# Stepwise changes to a minibinder for an Lrp/AsnC family regulator

The target is an Lrp/AsnC family transcriptional regulator from the TACK group.

Target sequence: METGYILFSLKPGQKKDFILRIRKVKHVKEARLVLGNWDAIAKVEAEDVKELEKVFFNNIDKIPGLASSRLYIKACPRTRK

Starting binder: PIKTFEVENYEDFQRVIVYFLAKVMDDLNKKFKLRLHTKDGDVIIVIEAEGEALVVRAKPASEKEFKPFKSELVKGKNFKDAYIDMEEIN

In silico complex, binder last:
């Protein structure tokens, strides 16, 4: 089981419709609007990284209203030593 | 002690923001206040939930007012020896 997060920038006026569309995608566990530099974030889960990337490129990256998107797998920043 | 995150560029900064957005997404009662330390001045970032949305606000440390985060506040910074830590919770 692999978890990823997708940050979205959306075309103007598309936020509400986009959130409704993204929440219907099978592997999307949660999606929320973001106020700030980005417009939305989604949590996605799949059996492995290959399936996670497949969902992103085939199903999510093609949703109408999207200006840009970026997939983060495991979202683990580097910590200082 | 609070975790310190190494930041070498804007991409590293963005990964830290996603990490904390994910934590607020998992528990909407959480609020995080972060400080980006750079040689060009520090930036304070707040991440929290408001209703059903998540909010990323920021300000230069020298200023009083938080505004919705815009990448231009950070992209132009000198990231040599830069890092992010947490200031306070709530």
């Amino acid at each position: 089981m692999e978890t990823g997060y997708i940050l979205f920038s959306l075309k103007p006026g598309q936020k509400k419709d986009f959130i409704l569309r993204i929440r219907k995608v099978k592997h999307v566990k949660e999606a929320r609007l973001v106020l700030g530099n980005w417009d939305a974030i989604a949590k996605v889960e799949a059996e492995d990284v290959k399936e996670l990337e497949k969902v992103f490129f085939n199903n999510i990256d093609k949703i109408p209203g999207l200006a840009s998107s970026r997939l983060y797998i495991k979202a683990c920043p580097r910590t200082r030593k | 002690p609070i975790k310190t995150f190494e930041v070498e560029n804007y991409e590293d900064f963005q990964r830290v923001i996603v990490y904390f957005l994910a934590k607020v997404m998992d528990d909407l009662n959480k609020k995080f206040k972060l400080r980006l330390h750079t040689k060009d001045g520090d930036v304070i970032i707040v991440i929290e939930a408001e209703g059903e949305a998540l909010v990323v606000r920021a300000k230069p440390a020298s200023e009083k007012e938080f505004k919705p985060f815009k990448s231009e506040l950070v992209k132009g910074k000198n990231f040599k020896d830069a890092y992010i830590d947490m200031e306070e919770i709530n």

All structures here are computed, and every effect on binding is a prediction drawn from the modelled interface rather than a measurement.

## Step 1: serine in place of Asp26, isoleucine in place of Leu28, alanine in place of Lys70

The binder's helical Asp26 forms a salt bridge with target Lys43 but lies near the like-charged target Glu30. In the binder's loops, Leu28 rests against target Arg32 and Lys70 grazes target Gly36 and Asn37.

Predicted binding is about the same, so the starting design remains the current lead. Ser26 has no lasting contact and Ile28 only brushes Arg32. Losing an attraction and a repulsion together may even out.

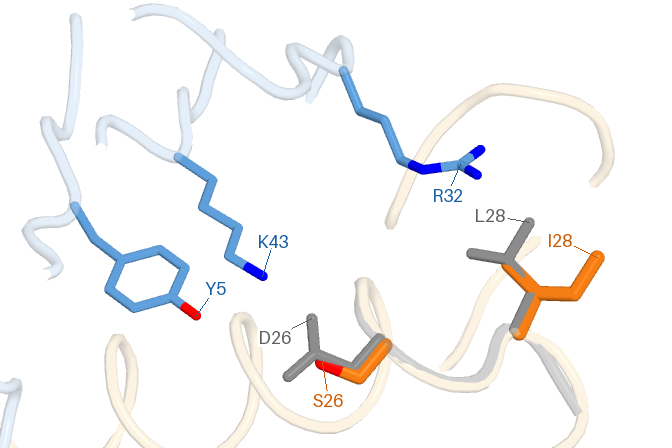
Serine in place of Asp26 and isoleucine in place of Leu28, with target Tyr5, Arg32 and Lys43; old side chains are gray, new ones orange and target residues blue. Dashes in these pictures mark polar contacts in a single prediction; the text goes by what most predictions agree on, which may be fewer bonds.

## Step 2: lysine in place of Glu8, leucine in place of Gln14, proline in place of Lys39

Loop residue Glu8 pairs with target Arg78. Gln14, on the helix, lies against target Trp38 and Tyr72 and hydrogen-bonds to the latter. Lys39 has no steady partner.

The changes are predicted to be tolerated, without benefit. Lys8 now faces a like charge, while Leu14 still meets both rings, perhaps replacing the hydrogen bond with hydrophobic contact.

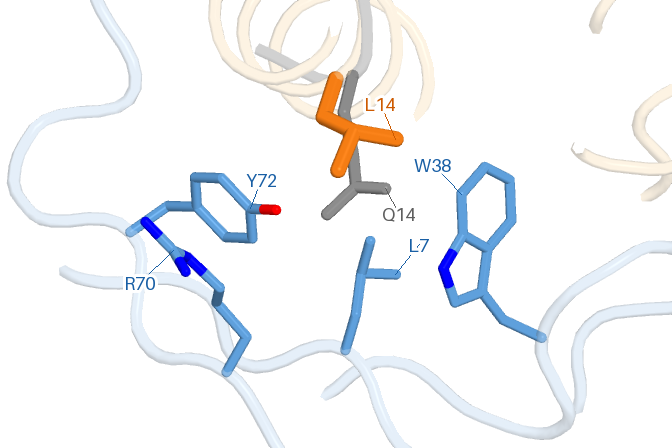
Leucine in place of Gln14, with target Leu7, Trp38, Arg70 and Tyr72.

## Step 3: threonine in place of Asp12, glutamine in place of Glu52, glutamine in place of Ser71

Helical Asp12 forms a salt bridge with target Arg78. Loop residues Glu52 and Ser71 make backbone hydrogen bonds to target Arg32 and Asn37 respectively, and Ser71 bonds to Asn37 through its side chain too.

No gain or loss is predicted. Both backbone bonds survive, and Thr12 gives up a bridge that may be dispensable because other acids flank Arg78.

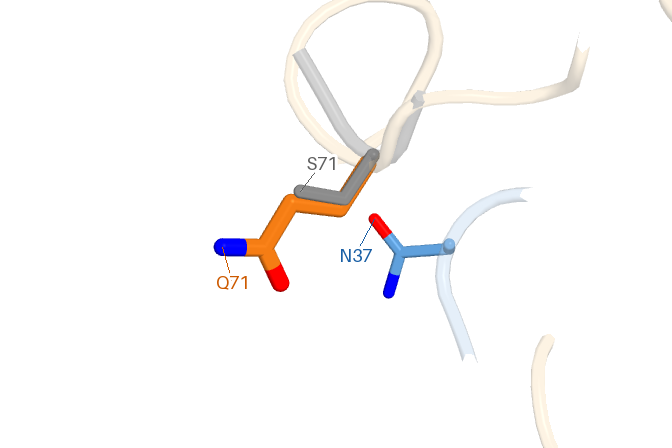
Glutamine in place of Ser71, with target Asn37.

## Step 4: aspartate in place of Glu11, leucine in place of Gln14, glutamate in place of Tyr19, alanine in place of Ser71

On the helix, Glu11 pairs with target Arg70 and Tyr19 touches target Pro77. Gln14 meets target Trp38 and Tyr72, and Ser71 bonds to target Asn37.

The set is expected neither to help nor to hurt. Asp11 keeps the salt bridge, Leu14 and Glu19 keep their neighbors, and Ala71 keeps its backbone bond, suggesting that the serine hydroxyl matters little.

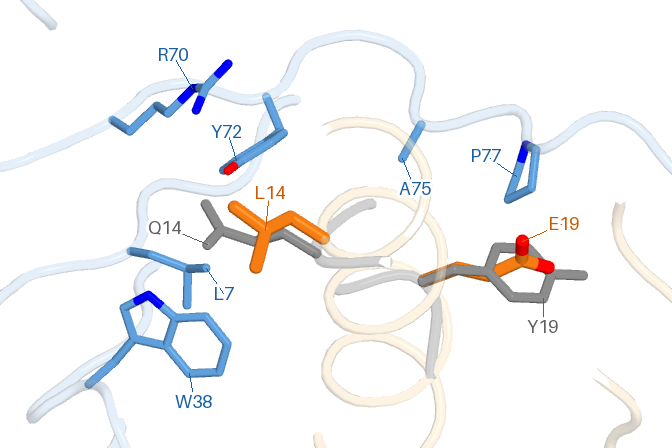
Leucine in place of Gln14 and glutamate in place of Tyr19, with target Leu7, Trp38, Arg70, Tyr72, Ala75 and Pro77.

## Step 5: glutamate in place of Lys3, glutamate in place of Asp12, leucine in place of Gln14

Lys3 makes no regular contact, Asp12 pairs with target Arg78, and Gln14 sits against target Trp38 and Tyr72.

Predicted binding holds steady. Glu12 preserves the charge and the bridge, which probably limits any disturbance, although Leu14 now reaches only Trp38.

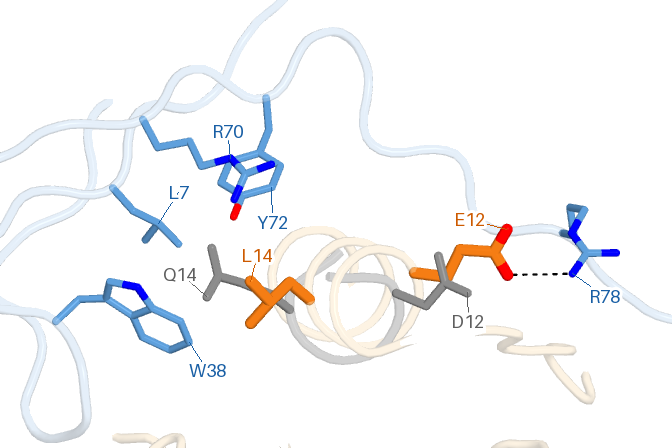
Leucine in place of Gln14 and glutamate in place of Asp12, with target Leu7, Trp38, Arg70, Tyr72 and Arg78.

## Step 6: phenylalanine in place of Tyr10, glutamate in place of Ala53, lysine in place of Gly76

Tyr10 skims target Asn37 and Trp38, strand residue Ala53 touches target Leu33, and Gly76 has no stable contact.

The predicted effect is neutral. Phe10 and Lys76 find no partner, while Glu53 still touches Leu33, apparently with room for its longer chain.

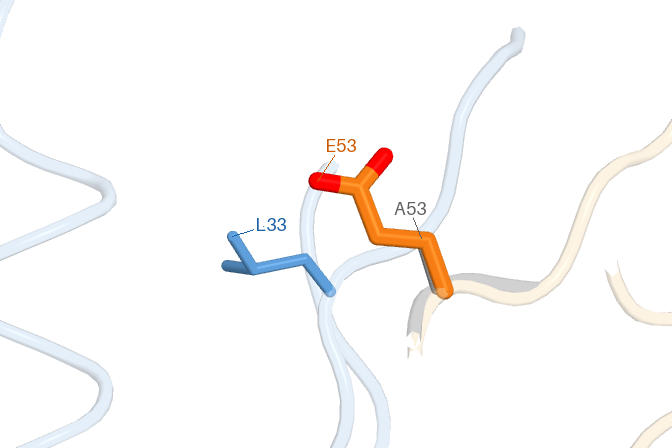
Glutamate in place of Ala53, with target Leu33.

## Step 7: leucine in place of Glu8, glutamine in place of Leu21, leucine in place of Glu52, serine in place of Ala53

Glu8 pairs with target Arg78, and helical Leu21 leans on target Ile41. Glu52 and Ala53 meet target Arg32 and Leu33.

This combination is predicted to weaken binding and is dropped. Leu8 loses the salt bridge, Gln21 sets a polar amide against Ile41, and binder Gln14 and Ile17 lose contact with target Trp38. A poorer hydrophobic fit along the helix is plausible, though no single change is isolated.

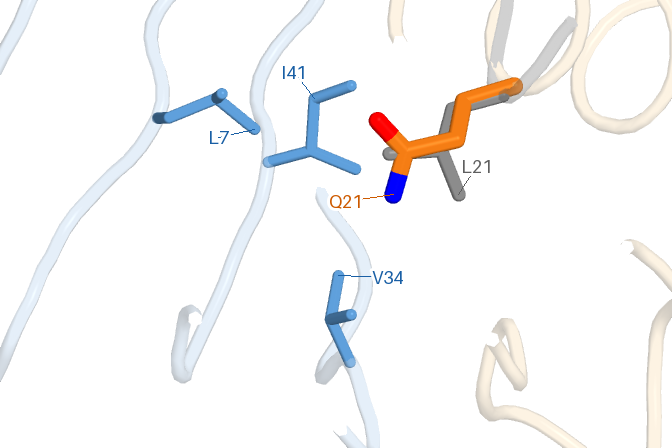
Glutamine in place of Leu21, with target Leu7, Val34 and Ile41.

## Step 8: alanine in place of Thr4, aspartate in place of Glu11, arginine in place of Ile17

Strand residue Thr4 touches target Arg80 and pairs with its backbone. Glu11 bridges to target Arg70, and helical Ile17 covers target Trp38.

Predicted binding is essentially unchanged. Ala4 retains the backbone bond, Asp11 hardly reaches Arg70, and Arg17 hydrogen-bonds to target Asn37. That bond may offset reduced packing on Trp38.

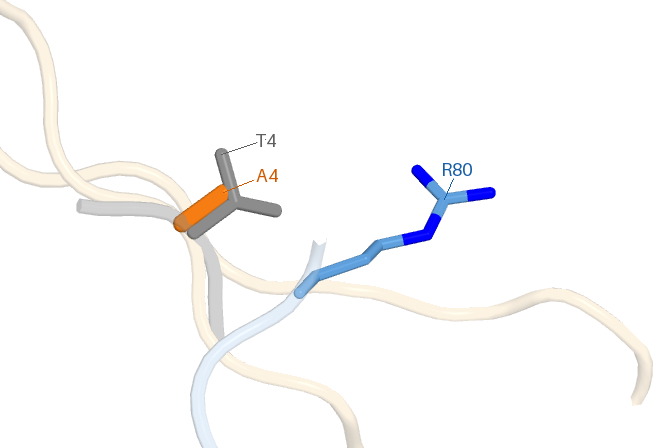
Alanine in place of Thr4, with target Arg80.

## Step 9: leucine in place of Phe5, aspartate in place of Glu11, methionine in place of Leu54

Strand residue Phe5 lies on target Pro77 and Thr79, and Glu11 pairs with target Arg70. Leu54 touches target Arg32 and makes strand-pairing bonds to target Leu33 and Leu35.

These changes are predicted to be tolerated. All those contacts persist, likely because each replacement keeps the original's hydrophobic or acidic character.

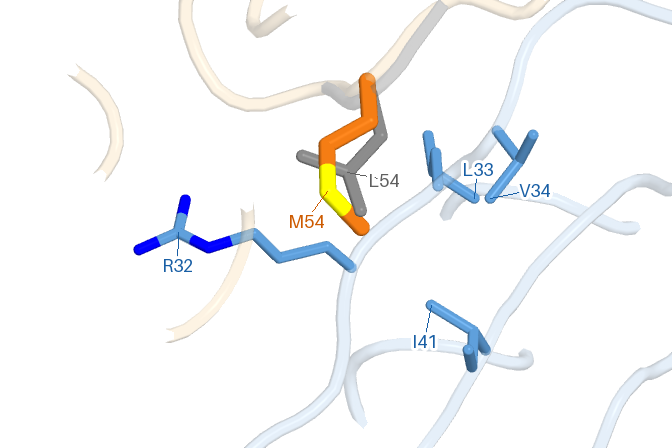
Methionine in place of Leu54, with target Arg32, Leu33, Val34 and Ile41.

## Step 10: asparagine in place of Glu6, isoleucine in place of Glu11, isoleucine in place of Leu21, tyrosine in place of Leu54

Glu6 and Glu11 form salt bridges with target Arg78 and Arg70. Leu21 touches target Ile41, and Leu54 target Arg32.

The result is a predicted loss, and the current lead stands. Ile21 still touches Ile41, while Tyr54 adds hydrogen bonds to target Glu30 and Arg32 and packing against target Val34 and Ile41. Both salt bridges vanish, however, which may outweigh these additions; the bulky ring could also contribute to the loss.

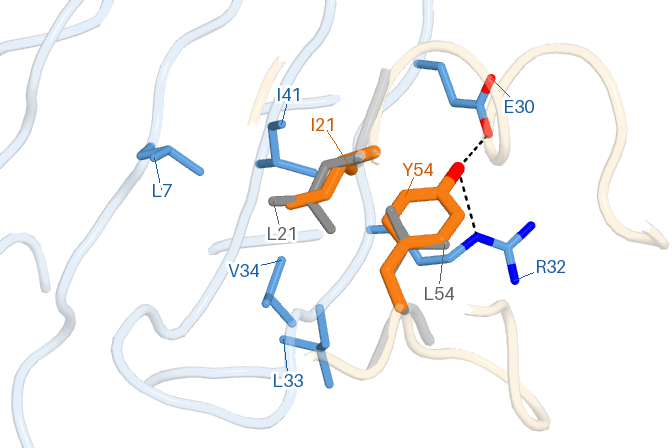
Tyrosine in place of Leu54 and isoleucine in place of Leu21, with target Leu7, Glu30, Arg32, Leu33, Val34 and Ile41.

## Step 11: glutamate in place of Gln14, proline in place of Leu28, lysine in place of Glu65

Gln14 contacts target Trp38 and Tyr72, Leu28 contacts target Arg32, and Glu65 has no steady partner.

Predicted binding stays level, so nothing is carried forward. Glu14 hydrogen-bonds to both aromatic residues, touches target Leu7 and bridges to target Arg70. Pro28 largely leaves Arg32, possibly cancelling a benefit.

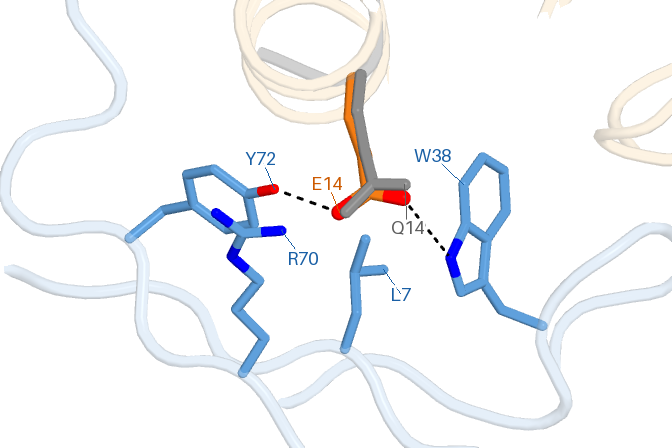
Glutamate in place of Gln14, with target Leu7, Trp38, Arg70 and Tyr72.

## Step 12: threonine in place of Tyr10, leucine in place of Asp12, isoleucine in place of Leu21, glutamine in place of Met25

Tyr10 is peripheral, Asp12 pairs with target Arg78, and Leu21 touches target Ile41. Helical Met25 spreads across target Tyr5, Glu30, Ala31 and Ile41 through Lys43.

Little difference in binding is predicted. Thr10 and Leu12 make no steady contact, Ile21 shifts to target Trp38, and Gln25 meets only Glu30 and Arg32. The contacts do not explain why losing so much packing is tolerated.

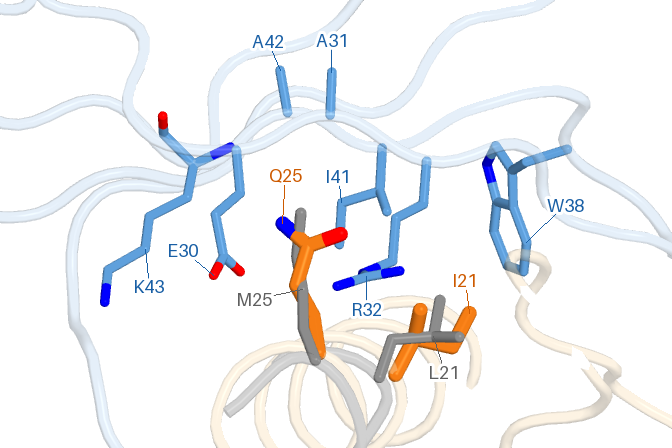
Glutamine in place of Met25 and isoleucine in place of Leu21, with target Glu30, Ala31, Arg32, Trp38, Ile41, Ala42 and Lys43.

## Step 13: serine in place of Thr4, arginine in place of Glu8, glutamate in place of Gln14

Thr4 lies along target Arg80, Glu8 pairs with target Arg78, and Gln14 meets target Trp38 and Tyr72.

Predicted binding is stronger, and all three changes enter the current lead. Ser4 keeps its backbone bond, while Arg8 brings a like charge near Arg78. Glu14 bonds to Trp38 and Tyr72 and bridges to target Arg70, since its carboxylate can accept hydrogen bonds from all three. This is an appealing explanation, but the same contacts brought no predicted gain in step 11, so the accompanying changes seem to matter.

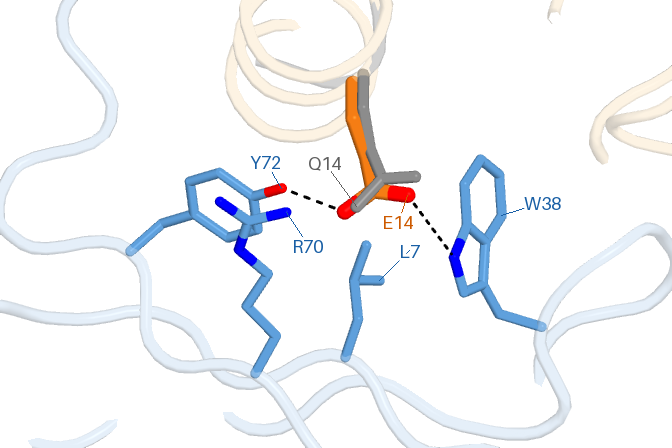
Glutamate in place of Gln14, with target Leu7, Trp38, Arg70 and Tyr72.

## Step 14: lysine in place of Arg8, tyrosine in place of Leu21, arginine in place of Lys70

In the new lead, Arg8 sits near target Arg78, Leu21 touches target Ile41, and Lys70 grazes target Gly36 and Asn37.

No advantage is predicted. Both charges are conserved, and Tyr21 extends to target Leu7 and Val34. Binder Ile17 and Phe69 lose contact with target Trp38, so packing may simply be redistributed.

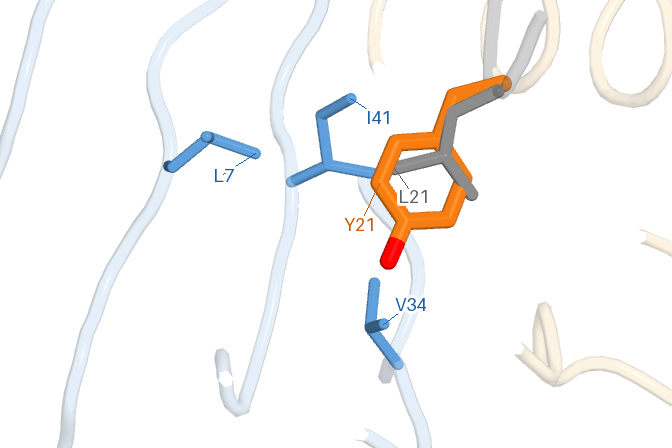
Tyrosine in place of Leu21, with target Leu7, Val34 and Ile41.

## Step 15: glutamate in place of Asp26, proline in place of Leu28, arginine in place of Lys59, glutamate in place of Ser71

Asp26 pairs with target Lys43, Leu28 touches target Arg32, and Ser71 bonds to target Asn37. Lys59 has no regular partner.

Predicted binding matches the current lead, which is retained. Glu71 keeps its hydrogen bonds and adds packing on Asn37, perhaps balancing the bridge lost by Glu26 and the slighter contact of Pro28.

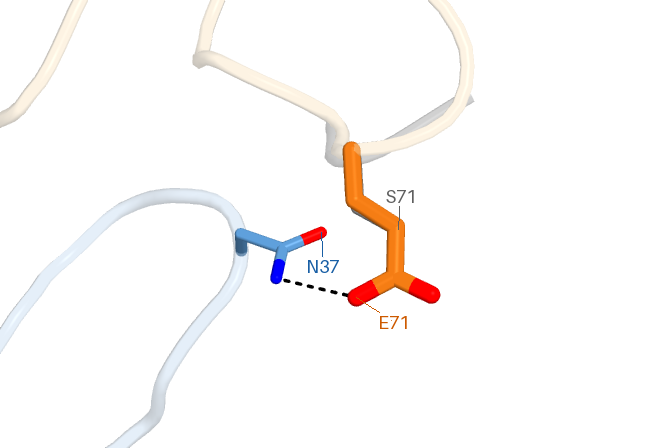
Glutamate in place of Ser71, with target Asn37.

## Step 16: glutamine in place of Pro60, glycine in place of Ser62, tyrosine in place of Pro68, glutamate in place of Ser71

Pro60 and Ser62 make no steady contact. Loop residue Pro68 just reaches target Gly36, and Ser71 bonds to target Asn37.

This set is predicted to be advantageous and is kept. Tyr68 lies against target Leu35 and Gly36, and Glu71 again packs against and bonds to Asn37. Because Glu71 was also in the neutral step 15, the ring's added surface is a likelier contributor, though Gln60 and Gly62 could act indirectly.

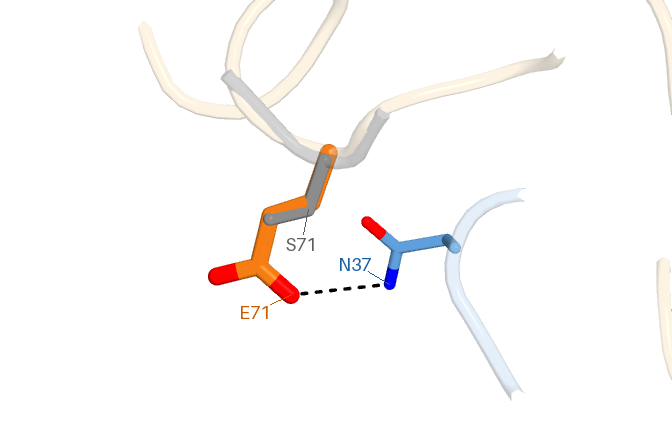
Glutamate in place of Ser71, with target Asn37.

## What this target wants from a binder

The best design overall combines steps 13 and 16, with a confidently modelled interface and stronger predicted binding than the start.

Final binder: PIKSFEVRNYEDFERVIVYFLAKVMDDLNKKFKLRLHTKDGDVIIVIEAEGEALVVRAKQAGEKEFKYFKEELVKGKNFKDAYIDMEEIN

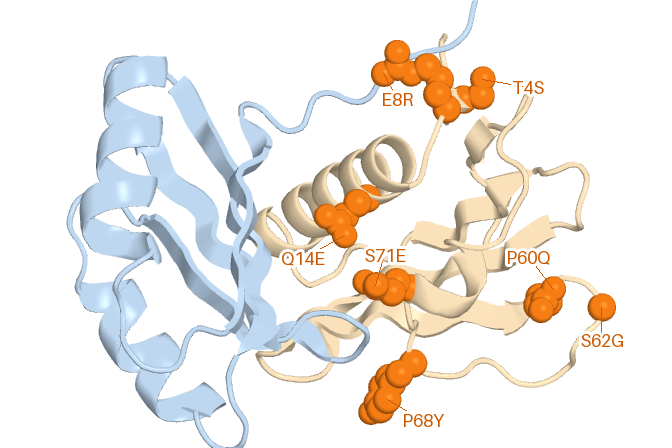
The final complex, with the target pale blue, the binder pale orange and side chains that differ from the start as orange spheres.

The predictions favor preserving backbone pairing: binder positions 4 and 6 with target Arg80 and Arg78, positions 54 and 56 with target Leu33 and Leu35, and positions 69 and 71 with target Asn37. Side chains at 4 and 71 can vary, and leucine or methionine suits 54.

They also favor a largely hydrophobic helix face, with binder Ile17, Val18, Leu21 and Ala22 covering target Trp38, Leu7, Ile41 and Tyr5. Around it, the best design sets Phe5 against target Pro77, Tyr68 against target Leu35, and acids at 6 and 11 against target Arg78 and Arg70. Its Glu14 bonds to target Trp38 and Tyr72, although the bridge to Arg70 is absent from the final model. Acids at 8 and 12 appear optional.

The predictions argue against glutamine at 21, and against removing the acids at 6 and 11 while placing tyrosine at 54. Both cautions come from combined changes, so the individual culprits remain uncertain.